Side-chain swaps in a minibinder against a Rodentibacter Sel1 repeat family protein

Target sequence: MFGLFNKLFGSEENETKRTQKKIHDIVTSIENERKSKSKSRWDFDDVYRRATEEQEPTYKFLLGQIYYYGDGDIKPDYEKSIYWYTEAALSGDLPAMVHLGCFYREGDCGVEIDIEKAKYWFREAKKGGYNLNKDILEFISN

Starting binder, 74 residues: SLEEKVLERLKALSSEEKQLLAYNLDVVKKAREAEKKGKSSKASKNRVDVHKYKVKKLLGFEDEDIDEVIDILI

Folding the sequences together gives this model.
């Protein structure tokens, strides 16, 4: 019995399923490698060097994240988190600008609410092409 | 298809980029679990959007819908 129609009809669904499985396997492999290596996700000395000596905005942002969430023996330190997010934002990192906007609007991480700083950083992110959500756009319109 | 583009770009990531991807994606996954439990706030959702943006940028997408890309990865 030759089922060309069934073969063609099923092949698109099967190919999509195979592609999704490959994606899932790769993501899982990446996650498992991280967990199996150490409790710390990052080589802190390397990240710090890239942020400070090479002035890489992505690694400045990563220091901000490390100090916000902690990593291995590095405990959360919100003052340092805000410092490094600010350094990243000054280097043009749009996501860092959005984080700062949220921190100052909401008083997160122990900062005092500062509406004008919040609007400033959200507006800088918008100028840089960051697609702000409706809530934030309404906030900065006044 | 968007799935095939995601697969191709995942394969092209360097070891360093894979670590950045996993970090940002873990934040997004934890946020989705908190949302299912009713523990999400507007403030936390805004912060999570930043991590979704980082994932999209790491994969080199420009105009693609962030949430569609995330849904494929998770």
């Amino acid at each position: 019995m030759f089922g060309l129609f069934n073969k063609l009809f099923g092949s698109e669904e099967n190919e999509t399923k195979r592609t999704q499985k490959k994606i899932h396997d790769i993501v899982t492999s990446i996650e498992n490698e991280r967990k199996s290596k150490s409790k710390s996700r990052w080589d802190f000395d390397d990240v710090y060097r890239r942020a400070t000596e090479e002035q890489e905005p992505t690694y400045k942002f990563l220091l901000g994240q490390i100090y916000y969430y902690g990593d291995g023996d590095i405990k959360p330190d919100y003052e340092k988190s805000i410092y490094w997010y600010t350094e990243a934002a000054l280097s043009g990192d749009l996501p860092a600008m959005v984080h700062l906007g949220c921190f100052y609007r909401e008083g997160d991480c122990g900062v005092e609410i500062d509406i004008e700083k919040a609007k400033y950083w959200f507006r800088e992110a918008k100028k840089g092409g960051y697609n702000l959500n409706k809530d934030i756009l309404e906030f900065i319109s006044n | 298809s968007l799935e095939e583009k995601v697969l191709e770009r995942l394969k092209a990531l360097s070891s360093e980029e894979k670590q950045l991807l996993a970090y940002n994606l873990d934040v997004v996954k934890k946020a989705r679990e908190a949302e299912k439990k009713g523990k999400s706030s507007k403030a936390s959702k805004n912060r999570v959007d930043v991590h979704k943006y980082k994932v999209k940028k790491l994969l080199g997408f420009e105009d693609e819908d962030i949430d569609e890309v995330i849904d494929i990865l998770i």

The site was mostly helical. The binder's first helix lay against target I23 and I26, and its second crossed target W42, near R34 and R41. Its third covered target F61, P95, V98 and H99, a patch bordered by acidic residues. All structures and effects described here came from computation, not experiment. Each step modified the best design so far, the template.

Step 1 paired L10V with N24T, and our model estimated that binding diminished. Binder L10 had rested on target I23 and I26, while binder N24 only grazed target Q65. The variant could not be placed reliably, so neither swap could be singled out.

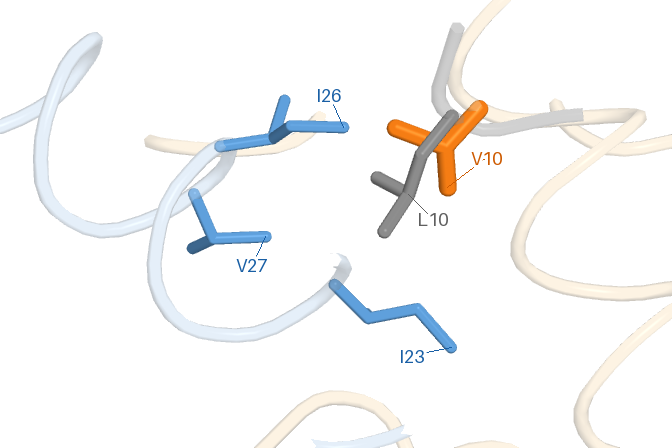
L10V near target I23, I26 and V27, with the old side chain gray, the new one orange and target residues blue. These views use one predicted model apiece and draw its polar contacts as dashes; a bond that most other predictions lack is treated as absent in the text.

Step 2 changed the binder by Y23E, and a large predicted enhancement followed. The tyrosine had leaned on target R41, W42 and Q65. Glutamate stayed against W42, hydrogen-bonded to it and to Q65, and formed salt bridges with target R34 and R41. A carboxylate probably suited these two arginines much better than a neutral ring. This became the template.

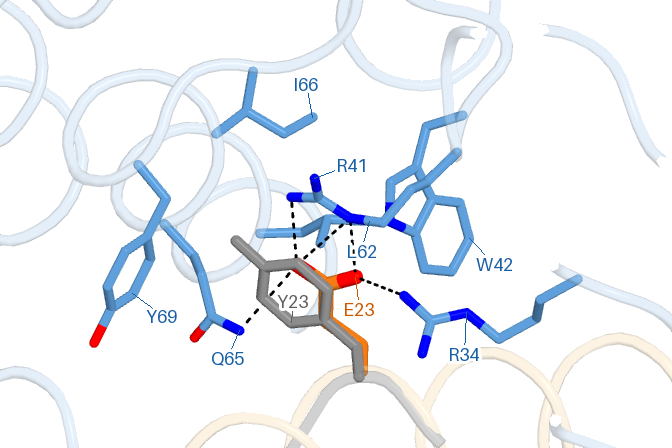
Y23E with target R34, R41, W42 and Q65.

With L10I and E16M in step 3, predicted engagement intensified. Binder I10 kept target I26 but lost I23. At binder position 16, methionine gave up a salt bridge to target R50 and a hydrogen bond to Y59, and instead packed against both and W42. A flexible nonpolar chain may suit that aromatic surface, though neither swap was tested alone. Both were carried forward.

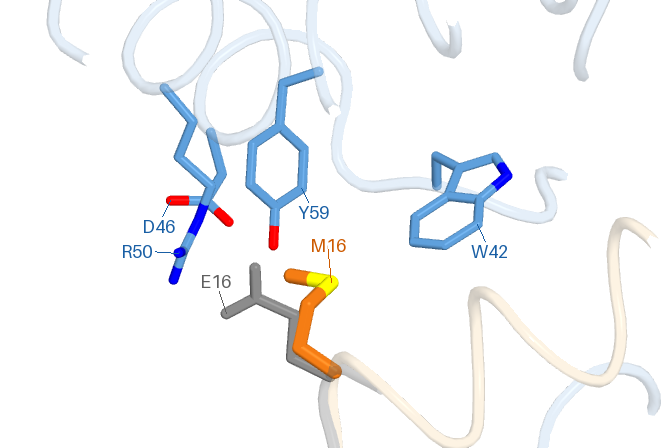
E16M with target W42, R50 and Y59.

In step 4, predicted affinity for the K42R variant went down. This binder loop residue kept its salt bridge to target D135 and added one to E106, but also approached target R105. Repulsion between the arginines may have outweighed the extra pairing, and the lysine stayed.

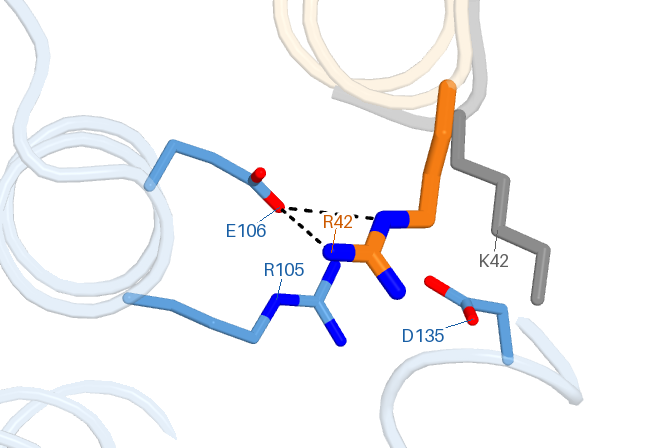
K42R with target R105, E106 and D135.

For R47K in step 5, the computed verdict was strongly unfavorable. From the binder's third helix, lysine preserved arginine's contacts with target H99, C102, F103 and D108, and even added a salt bridge to E106. The local contacts did not explain the loss, although binder Q19 and E23 each dropped a hydrogen bond farther away.

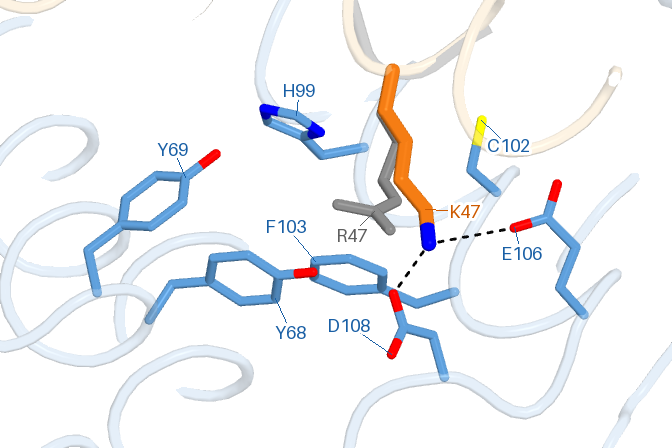
R47K with target H99, C102, F103, E106 and D108.

My read of the prediction for E23W, step 6, was a large loss in affinity. Tryptophan reached target Y69 and D71 but gave up the salt bridges to R34 and R41. The broader contact apparently could not replace charge pairing.

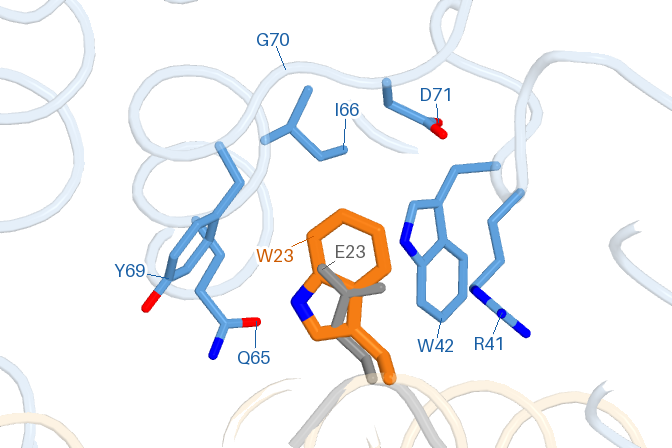
E23W with target R41, W42, Y69 and D71.

In step 7, our model estimated that Q19E sharply diminished binding. In the binder's second helix, glutamine had packed against target R34 and hydrogen-bonded to it, including through the backbone. Glutamate kept target W42 but left R34 for a salt bridge with K37, which suggested that the neutral amide's hold on R34 was worth more.

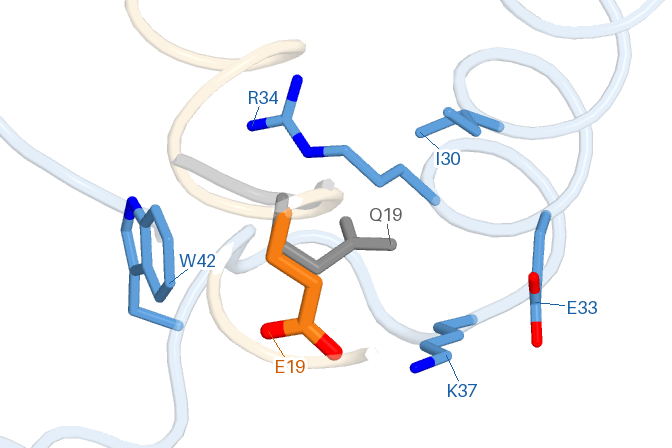
Q19E with target R34, K37 and W42.

Step 8 introduced V50M, and modelled binding was severely impaired. The binder's valine had sat against target F61, P95, V98 and H99. Methionine may have been too long for that space, but there was no dependable structure to confirm it.

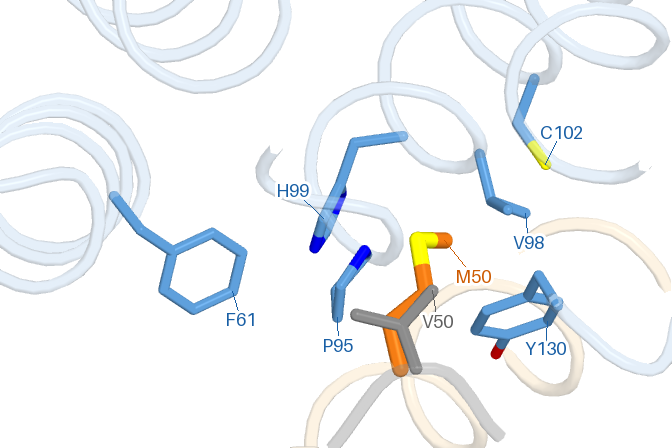
V50M with target F61, P95, V98 and H99.

With A43L and K54Q in step 9, predicted engagement faded. In the binder's loop, leucine lost alanine's contact with target E106 and only brushed Y69. Binder Q54 still lay on target F61 and P95 but lacked lysine's salt bridge to D93. Either loss could have been responsible.

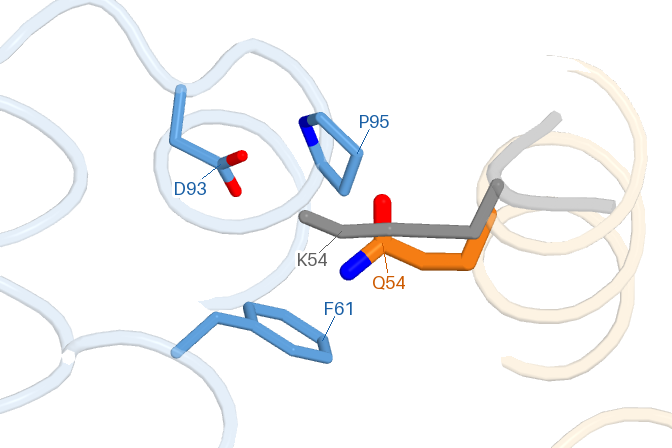
K54Q with target F61, D93 and P95.

In step 10, predicted affinity for the V50A variant went up. Alanine kept target P95 and V98, let go of F61 and H99, and gained a backbone hydrogen bond with Y130. Binder R47 also picked up target Y68, while binder K42 traded target D135 for Y69. The smaller side chain perhaps let the third helix settle better, consistent with the methionine result. This became the template.

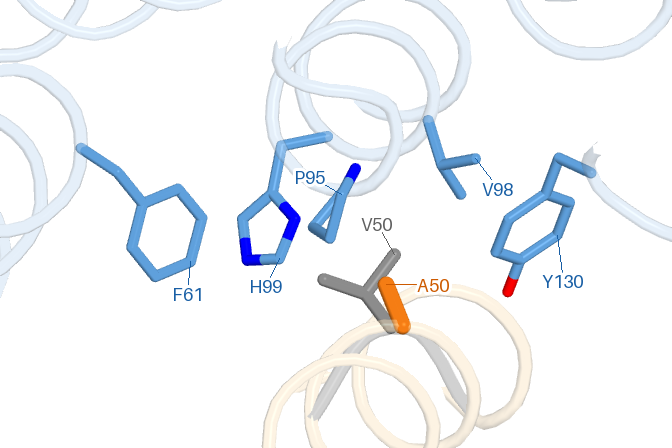
V50A with target P95, V98 and Y130.

For the reversion E23Y in step 11, the computed verdict was strongly unfavorable. Tyrosine hydrogen-bonded to target D71 and the backbone of G70, but both arginine salt bridges disappeared. Again, the charge seemed to be what mattered.

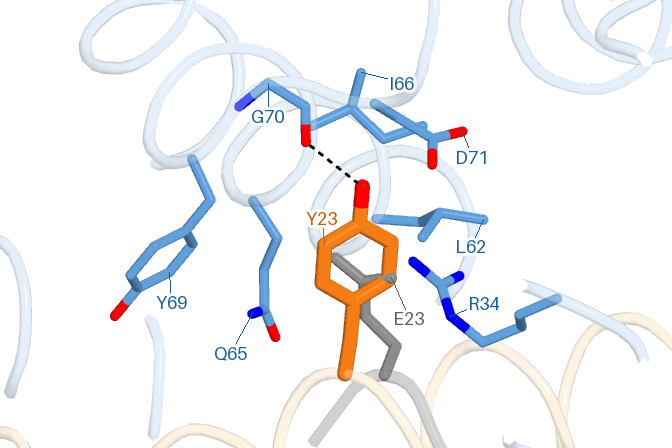
E23Y with target R34, L62, G70 and D71.

For D49P in step 12, I read the prediction as a steep drop in affinity. The binder's aspartate had hardly reached target Y130 and N133, and the variant gained a backbone hydrogen bond with Y130. Proline lacks an amide hydrogen and could have strained the third helix, but losing aspartate may itself have mattered.

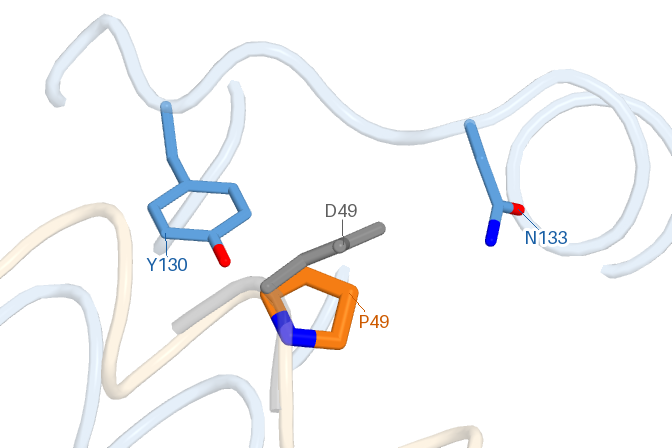
D49P with target Y130 and N133.

Step 13 combined E23F and H51Y, and our model estimated much weaker binding. Binder F23 lay against target R41, W42, L62 and Q65 without salt bridges, and binder Q19 lost target R34. At binder position 51, the hydrogen bond moved from target H99 to Q65. Earlier steps made E23F the likelier cause, leaving the effect of H51Y unresolved.

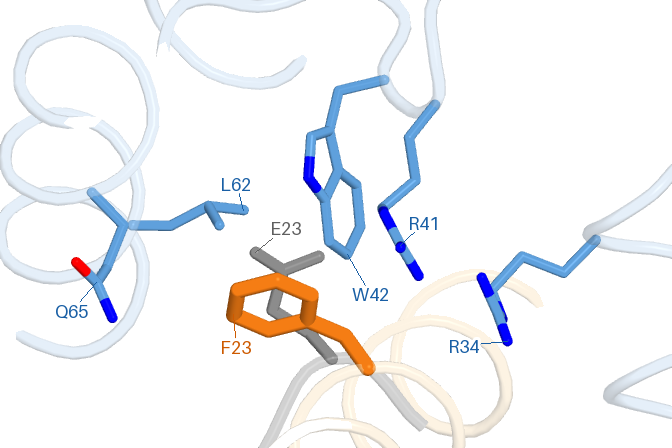
E23F with target R34, R41, W42 and L62.

Step 14 changed the binder by N46H, with no net effect on predicted binding. From the third helix, histidine reproduced asparagine's hydrogen bonds to target N133 and D135 and its contact with I136. Either polar side chain seemed adequate, and the template kept asparagine.

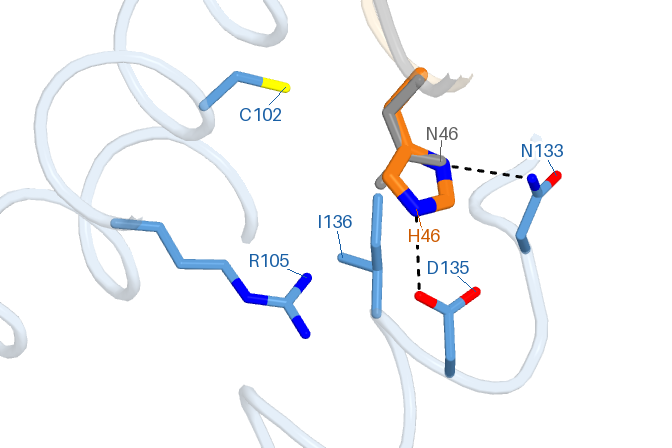
N46H with target N133, D135 and I136.

With A50V and Y53Q in step 15, modelled engagement faded sharply. Valine regained target F61 and H99 but lost the backbone bond with Y130. Glutamine kept target Y130 but lost the ring's contacts with L94 and P95. The drop exceeded what undoing step 10 would suggest, so the binder's tyrosine probably contributed too.

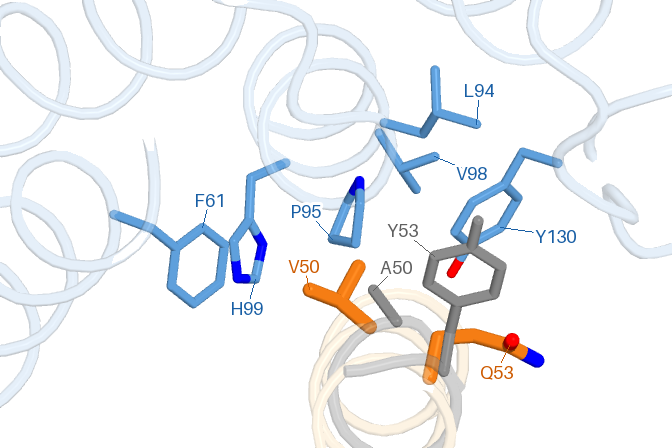
A50V and Y53Q with target L94, P95, V98 and Y130.

In step 16, predicted affinity for the A22N variant stayed about the same. This residue in the binder's second helix exchanged contact with target R34 for I30, apparently an even trade. Alanine was retained.

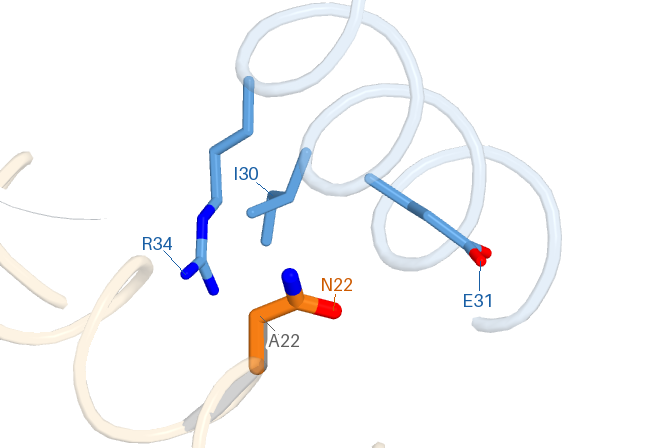
A22N with target I30, E31 and R34.

For D49L in step 17, the computed verdict was strongly unfavorable. Leucine packed against target N133, which aspartate had only skimmed, while distant binder Q19 lost its hydrogen bonds to target R34. Leucine suits helices, so backbone strain could not account for both swaps here. Aspartate seemed to have a role that its direct contacts did not reveal.

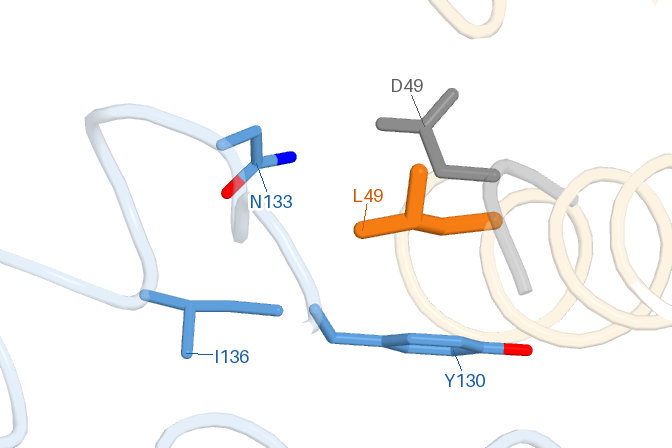
D49L with target Y130, N133 and I136.

The best design was the template from step 10, carrying L10I, E16M, Y23E and V50A. It was predicted to bind far better than the starting binder, with a confidently modelled interface.

Final sequence: SLEEKVLERIKALSSMEKQLLAENLDVVKKAREAEKKGKSSKASKNRVDAHKYKVKKLLGFEDEDIDEVIDILI

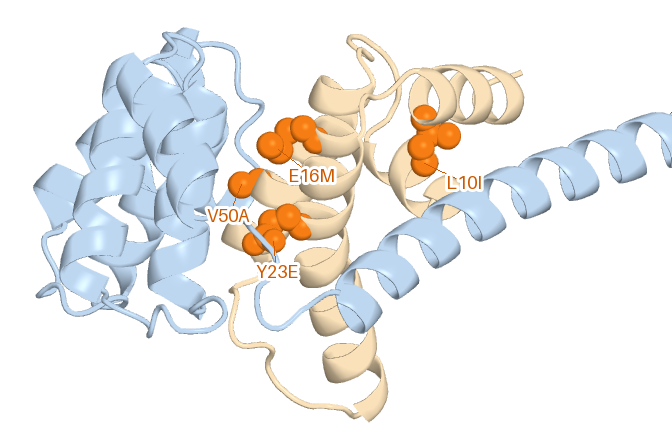
The final complex, with the target pale blue, the binder pale orange and side chains that differ from the start as orange spheres.

Most clearly, the predictions favored glutamate at binder position 23, paired with target R34 and R41, and beside it a neutral glutamine at 19 holding R34. Nonpolar binder I10 and M16 were favored as a pair, against target I26 and the W42 and Y59 surface respectively. In the binder's third helix, the preference was for a small alanine at 50 over target P95 and V98, arginine at 47 reaching target D108, and aspartate at 49. Binder Y53 and K54 also looked worth keeping, though that evidence came from double swaps. Binder position 46 accepted asparagine or histidine, and 22 accepted alanine or asparagine.

The predictions argued against giving the binder an aromatic ring at 23, glutamate at 19, bulk at 50, or proline or leucine at 49. They also disfavored K42R and R47K, even though each kept its charge and added a salt bridge.